The target is a bacterial DUF1905 domain-containing protein, and the binder is an antibody Fv made of a VH and a VL, each numbered sequentially along the chain as shown.

Target sequence: MKLIEWEVSEDSYQEQIIIPKEIRDLAGEEGISTEVKQKTAVEILNLNTGESYSGRLAITGTNQLYLPVEIQKMLKGSGQIRIRLL

Starting Fv, the first parent sequence: VH: EVQLQQSGTVLARPGTSVKMSCKASGYTYTYSTIHWVKQRPGQGLEWIGSIYLLNGNTNYKQKFKGKAKLTAVTSASTAYMEVNSLTNEDSAVYYCTRQELVRASWYWGQGTLVTVSA VL: DIQMTQTTSSLSASLGDRVTIGCRASQDIKDYLNWYQQKPDGAVRLLIYYATNLHSGVPSRFSGSGSGTHFSLTISNLEQEDIGTYFCHQSLITLSTFGSGTKLEIK

In silico complex, binder last:
């Protein structure tokens, strides 16, 4: 099984997270689309609490993953997350 | 493939400090974390802390707060750990390990042996 | 903190045997469980990631199972090079924890 994931550590999370170019390139090699207006299956893990979110998230024209309000609430205390593309 | 090269063996006196390095070579990503692990002779693995390479954010196990200091030079793909106020309890092999983004691989350095003796 | 428990500290087995090493988490860690082998010279390598996935280059006689709080590493058809100590590792949270290790001897 091939997995694409990266970590983000922020003091204040906003509505969107950049999908790094390196991640977009690796996802493409594994057949996972990160093109704009796609919805991609993800798992987001709060590495401070162990709480997780699974769902399909929109990708915007700025190569960013849109965070639904429930993820934003989960991350309000800031911290470290891991994002896995499925 | 990622390789983690750690600095060499250190012989140190009690009360001094040691700073060791962990350099990633080959294909690397800044969107990951380097973890440091201690192993005393004949014992298991103990997590010390971690550093997020992009911005230098750290996490420490409580017993190592103030004892170990983690830093990184992101452009050189190198992490450092400084252990202060050395005692015999600090004699150990110290490993760094890093998760690679594709395939969830964890790569380990070869370890740095630190020996503290009077 | 998430405690990782390996109740078997050492294990002695014969060449060709099948052995199973257990690991238990003090809380649900989903599939965020790795298995490592530490050779007698100290070298550490990844065997299994996310509980069940065989790492590239690891012989297929190694397999992982479990999720949640109970996990197992199985080594079938033991070979001499399998001597070493096996650790489980939870990666659910950044404050990583390891099992105490299971030392495998071939006899």
């Amino acid at each position: 099984m091939k997995l694409i994931e990266w970590e983000v550590s922020e003091d204040s999370y906003q509505e969107q997270i950049i999908i790094p170019k390196e991640i977009r390139d690796l996802a493409g090699e594994e057949g996972i689309s990160t093109e704009v207006k796609q919805k991609t299956a993800v798992e987001i893990l709060n590495l401070n609490t162990g709480e997780s979110y699974s769902g399909r998230l929109a990708i915007t024209g700025t190569n960013q993953l849109y965070l639904p309000v429930e993820i934003q609430k989960m991350l309000k205390g800031s911290g470290q997350i891991r994002i896995r593309l499925l | 493939e990622v390789q983690l090269q750690q600095s060499g063996t250190v012989l140190a006196r009690p009360g001094t400090s040691v700073k060791m390095s962990c350099k990633a070579s080959g294909y690397t990503y800044t969107y990951s974390t380097i973890h440091w692990v201690k192993q005393r002779p004949g014992q298991g693995l103990e997590w010390i802390g971690s550093i997020y390479l992009l911005n230098g954010n750290t996490n420490y196990k409580q017993k190592f707060k103030g004892k170990a200091k983690l830093t990184a030079v992101t452009s050189a793909s190198t992490a450092y750990m400084e252990v202060n106020s050395l005692t015999n309890e600090d004699s150990a092999v110290y490993y760094c390990t890093r998760q690679e983004l594709v395939r969830a691989s964890w790569y380990w350095g070869q370890g740095t042996l630190v020996t503290v003796s009077a | 903190d998430i405690q990782m428990t390996q109740t078997t500290s050492s294990l002695s087995a014969s060449l060709g045997d099948r052995v199973t090493i257990g690991c238990r988490a003090s809380q649900d860690i989903k599939d965020y469980l790795n298995w490592y082998q530490q050779k007698p010279d100290g070298a550490v390598r990844l065997l299994i990631y996310y509980a069940t996935n065989l790492h590239s280059g690891v012989p297929s006689r190694f397999s992982g199972s479990g999720s949640g709080t109970h996990f197992s590493l199985t080594i079938s058809n033991l070979e001499q090079e399998d001597i070493g100590t096996y650790f489980c590792h939870q990666s659910l949270i950044t404050l990583s924890t390891f099992g105490s290790g299971t030392k495998l001897e071939i006899k």

Every structure and every effect described here is computed, and none has been confirmed by experiment.

The first variant carries three changes: Y27V in CDR-H1 and Y52D in CDR-H2 of VH, and Y49F in the VL framework. The predicted effect is strongly negative, so the parent sequence stays. In the parent, the VH Y52 side chain hydrogen-bonds to the backbone of target E7 and packs against E7, V8 and S9, while VL Y49 hydrogen-bonds to the backbone of target M1. VH Y27 only grazes target L26. In the variant, none of the three positions is placed reliably against the target. Aspartate beside target E7 would put two negative charges close together, a likely problem, but the three changes cannot be separated.

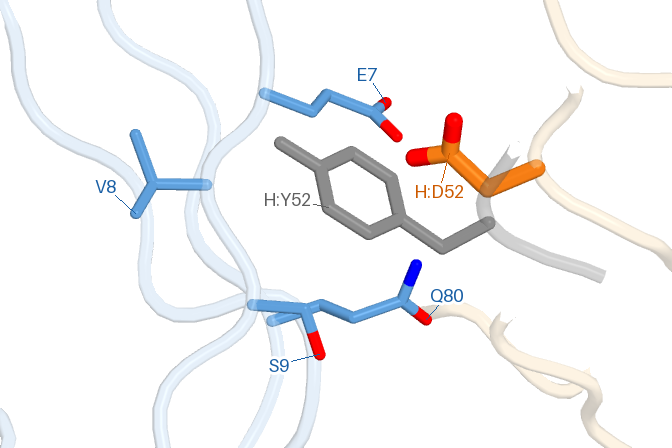
VH Y52D, with the old side chain in gray, the new one in orange and target residues E7, V8, S9 and Q80 in blue. These views use one predicted model apiece and draw its polar contacts as dashes; the text counts only contacts that most of the models share.

The next variant combines VH Y52P with VL D31N in CDR-L1 and VL T94I in CDR-L3. It is predicted to be damaging, and the parent sequence is kept. P52 loses the tyrosine's contacts with the target, and nearby VH hydrogen bonds to target E7, S9 and Q80 disappear too. VL I94 keeps the backbone pairing with target L47 but replaces a hydrogen bond to target Q80 with packing. VL position 31 has no steady contact either way. Proline is smaller than tyrosine and has no hydroxyl, which probably contributes.

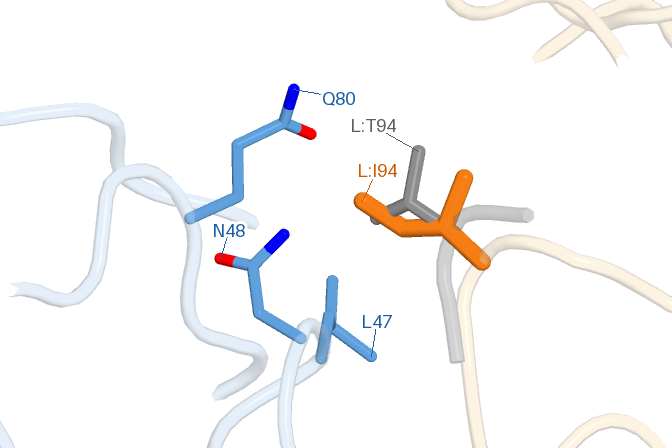
VL T94I, shown with target residues L47, N48 and Q80.

Two VL changes come next: K30T in CDR-L1 and Y50V in CDR-L2. The predicted effect is negative, and the parent sequence does not change. Y50 packs on target L3, E5 and R84 and hydrogen-bonds to E5 and R84; V50 retains only the packing on L3. K30 had just a glancing contact with target G50 and S52, which T30 loses. Valine has neither the aromatic ring nor the hydroxyl, so the loss at position 50 is a plausible cause, though K30T may share in it.

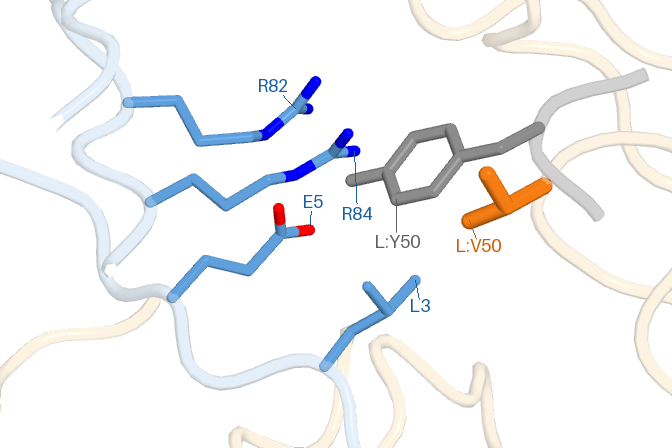
VL Y50V, shown with target residues L3, E5, R82 and R84.

Now VH Y29V in CDR-H1 is joined by VL K30Y and VL T94W. This variant is predicted to be damaging, leaving the parent sequence in place. VH Y29 packs on target E22 and L26, whereas V29 has no steady contact, perhaps because it is too small to reach. VL W94 gains packing on target L47 and N48 and a hydrogen bond to N48, giving up the one to Q80. VL Y30 still does little. The new tryptophan contacts do not rescue the variant as a whole.

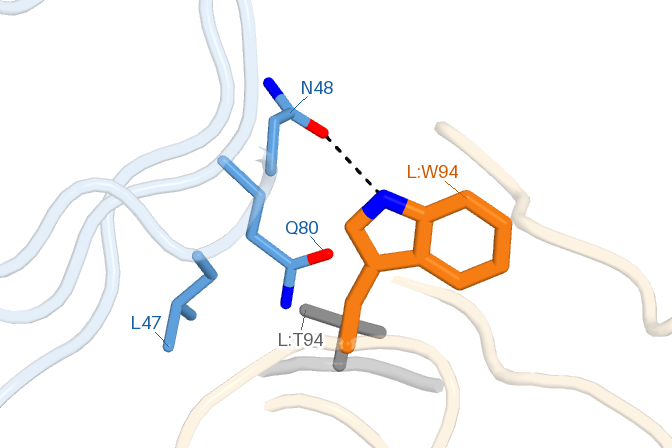
VL T94W, shown with target residues L47, N48 and Q80.

A single change follows, VL L92E in CDR-L3. The predicted effect is strongly negative, and the parent sequence stands. L92 packs on target L45 and G50; E92 has no reliable placement. Because this change is alone, the effect belongs to it. The likely reason is that a charged side chain is poorly suited to a spot where leucine rests against another leucine.

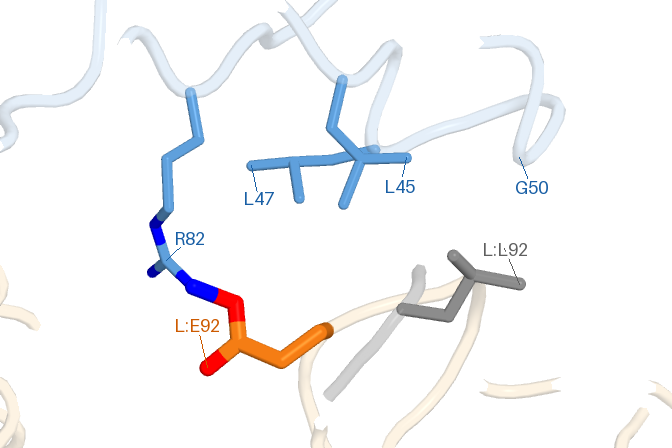
VL L92E, shown with target residues L45, L47, G50 and R82.

Also in CDR-L3, VL S91H is tested alone. It is predicted to be advantageous, and H91 enters the parent sequence. S91 reaches target R82 through its backbone; H91 does so through its side chain. Around it, VL I93 loses packing on target L47, and the VL T94 side chain trades its hydrogen bond to Q80 for one to the backbone of L47. With gains and losses so mixed, the contacts explain the benefit only in part.

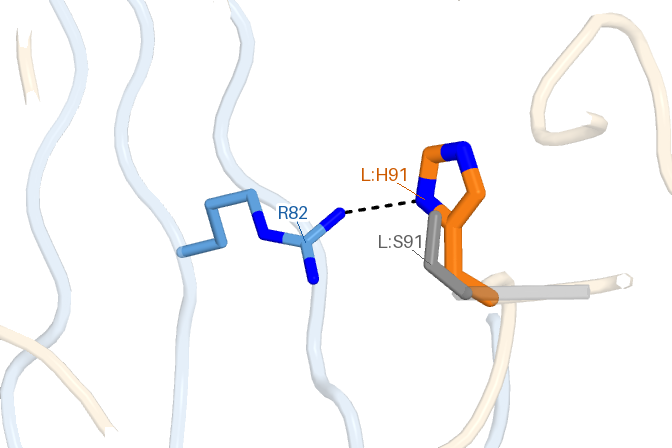
VL S91H, shown with target residue R82.

VL Y50E is next, again a single change. The predicted effect is negative, so Y50 remains in the parent sequence. E50 forms a salt bridge with target R84 and keeps packing on L3, but it loses the tyrosine's hydrogen bond to target E5 and sits near that residue with the same negative charge. That repulsion may outweigh the salt bridge.

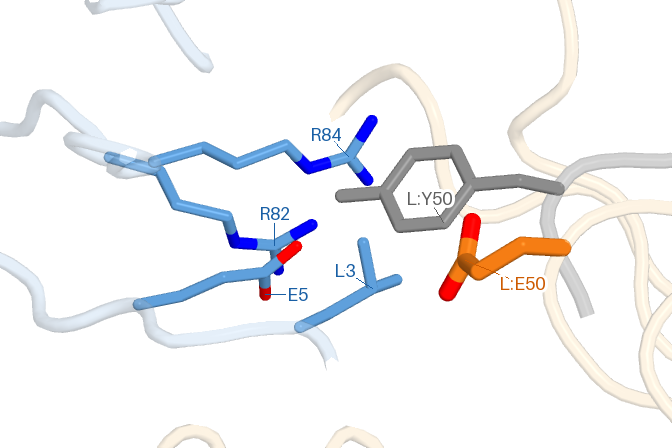
VL Y50E, shown with target residues L3, E5, R82 and R84.

The following variant pairs VH Y52N with VL H91L. It is predicted to be severely damaging, and the parent sequence is retained. N52 has no steady contact where Y52 packed on target E7, V8 and S9, and the hydrogen bond from VH N57 to target S9 is lost as well. L91 contacts target R82 only through its backbone. Asparagine is probably too short to replace tyrosine here, but the share due to H91L is unknown.

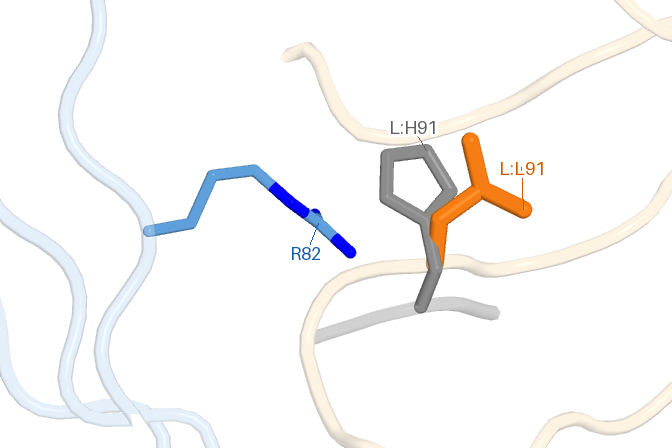
VL H91L, shown with target residue R82.

VH N57I in CDR-H2 and VL T94S are tried together. The predicted effect is negative, and neither change is kept. I57 packs on target Q80 but loses the hydrogen bond to S9, as expected of a side chain that cannot form one. S94 preserves the backbone pairing with target L47 while losing the extra side-chain hydrogen bond to it. Which change matters more is unclear.

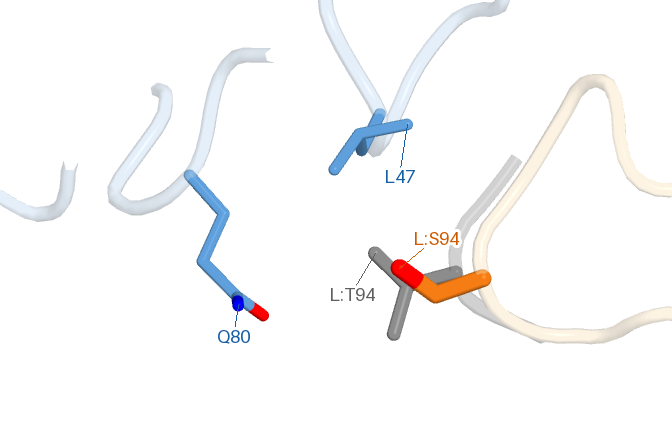
VL T94S, shown with target residues L47 and Q80.

Another variant combines VH L101P in CDR-H3 with VL Y50E and VL T52S, both in CDR-L2. This combination is predicted to be advantageous, and all three changes join the parent sequence. P101 keeps the backbone pairing with target E5 but gives up leucine's packing on E5, W6 and I23. E50 again bridges to target R84, this time without the close approach to E5. Position 52 of VL has no steady contact before or after. VH R103 adds packing on target E30, yet VL H91 loses its side-chain bond to R82. The contacts do not show which change helps.

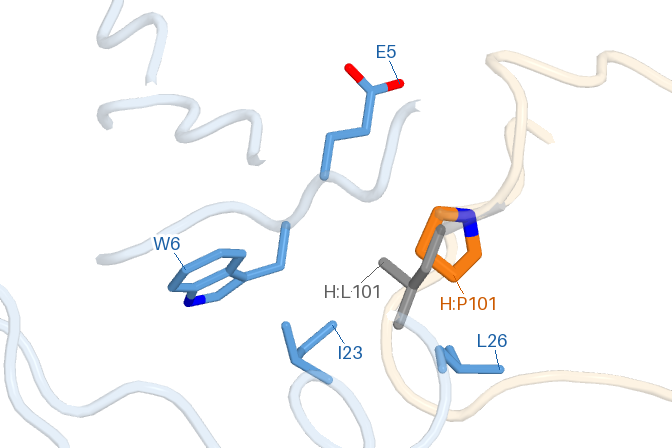
VH L101P, shown with target residues E5, W6, I23 and L26.

VH P101G now tests that position alone. The predicted effect is negative, and P101 stays in the parent sequence. The backbone pairing with target E5 survives, so the direct contacts at 101 barely explain the drop; elsewhere, VL N53 loses packing on target M1. Glycine is more flexible than proline, and a less settled loop is one possible reason.

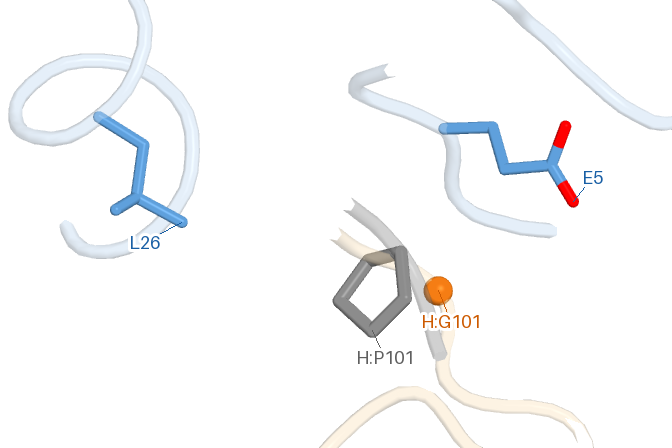
VH P101G, shown with target residues E5 and L26.

VH Y52R is then combined with VL E50V. The predicted effect is positive, and both changes are carried forward. R52 forms a salt bridge with target E7, hydrogen-bonds to Q80 and packs on both. VL V50 swaps the salt bridge with target R84 for packing on M1. VH P101 also gains packing on target I23 and L26. Arginine's positive charge suits target E7, which probably helps, although E50V is not isolated.

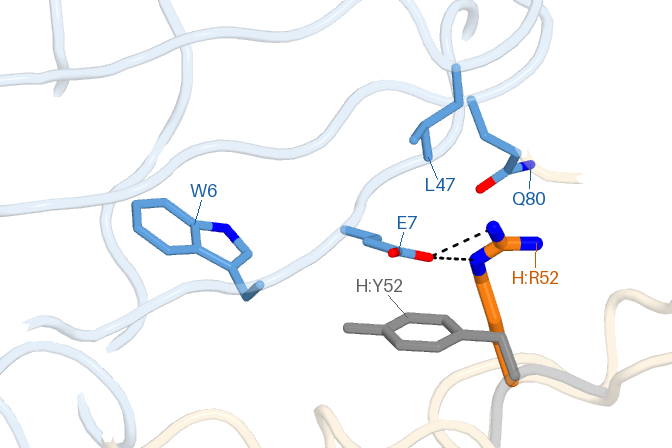
VH Y52R, shown with target residues W6, E7, L47 and Q80.

Three changes arrive together: VH Y29F, VH P101Q and VL L92F. They are predicted to be severely damaging, and the parent sequence is unchanged. F29 and F92 retain the packing of the residues they replace, on target E22 and L26 and on L45 and G50. Q101, by contrast, loses the backbone pairing with E5 and the packing on I23 and L26, touching W6 instead. Polar glutamine may suit this greasy patch poorly, but the blame cannot be assigned with certainty.

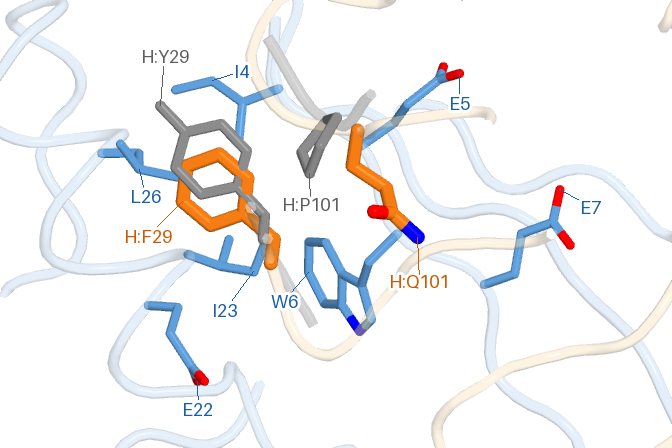
VH P101Q and Y29F, shown with target residues I4, E5, W6, E7, E22, I23 and L26.

VH Y31F in CDR-H1 is paired with VL Y32S in CDR-L1. The predicted effect is strongly negative, and both tyrosines remain. F31 still packs on target W6, P20 and I23, though the backbone hydrogen bond to E22 is gone. VL Y32 had hydrogen-bonded to target E43 and packed on L45 and R84; S32 merely grazes R82. Serine is likely too small to cover that surface, but Y31F may also contribute.

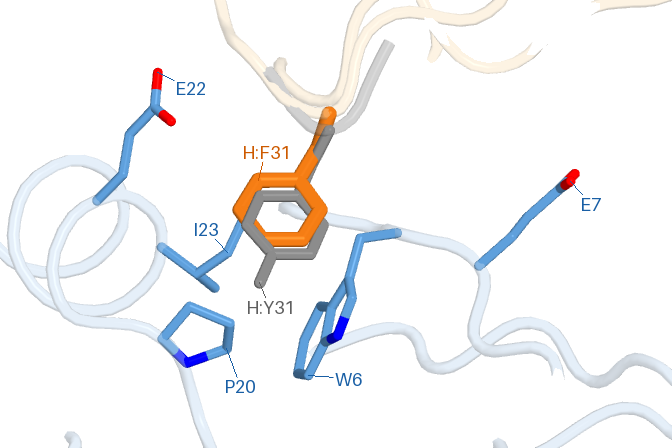
VH Y31F, shown with target residues W6, E7, P20, E22 and I23.

VH Y29R and VL T94V are combined next. The pair is predicted to be tolerated, with essentially no net effect, and the parent sequence is left as it was. R29 packs on target E22 and L26 as Y29 did, and V94 keeps the backbone pairing with L47 while adding packing there. Preserved contacts fit a neutral result.

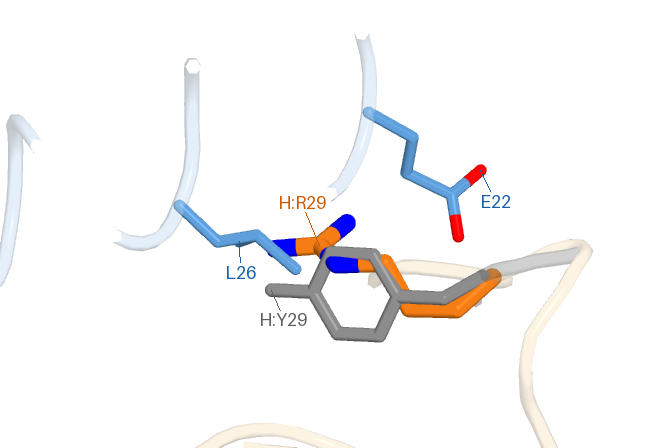
VH Y29R, shown with target residues E22 and L26.

The best design overall is therefore the parent sequence carrying VH Y52R and L101P with VL Y50V, T52S and S91H. Its predicted improvement over the starting Fv is large.

Final Fv: VH: EVQLQQSGTVLARPGTSVKMSCKASGYTYTYSTIHWVKQRPGQGLEWIGSIRLLNGNTNYKQKFKGKAKLTAVTSASTAYMEVNSLTNEDSAVYYCTRQEPVRASWYWGQGTLVTVSA VL: DIQMTQTTSSLSASLGDRVTIGCRASQDIKDYLNWYQQKPDGAVRLLIYVASNLHSGVPSRFSGSGSGTHFSLTISNLEQEDIGTYFCHQHLITLSTFGSGTKLEIK

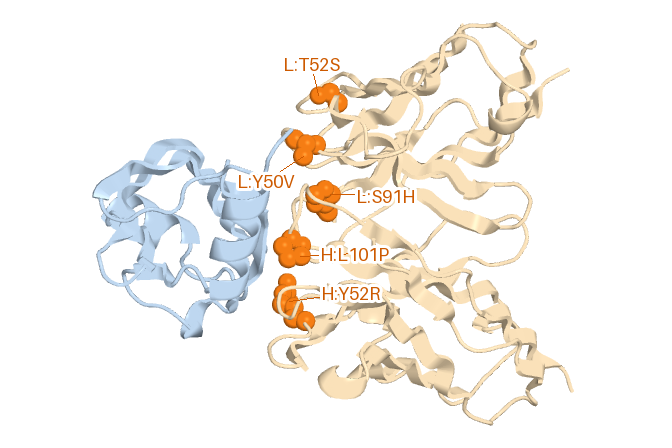
The whole final complex, with the target in pale blue, the binder in pale orange and the side chains that differ from the start as orange spheres.

For this target, the predictions favor a binder that meets its charged edge and its greasy patches separately. At VH 52, a long, positively charged side chain facing target E7 looks best; aspartate, proline and asparagine all appear in losing combinations. At VH 101, proline is favored over glycine, and glutamine also fares badly in company. VH 29 seems to need a side chain large enough to cover target E22 and L26, which tyrosine and arginine both manage. VL 92 should stay greasy, with glutamate clearly to be avoided, and VL 91 favors histidine over serine. Tyrosine at VL 32 appears worth keeping for target E43 and L45. VL 94 pairs with target L47 through its backbone whatever its side chain, and no replacement there shows a gain. VL 50 depends on its surroundings: valine and glutamate each appear in both better and worse variants, so it is best judged together with its neighbors.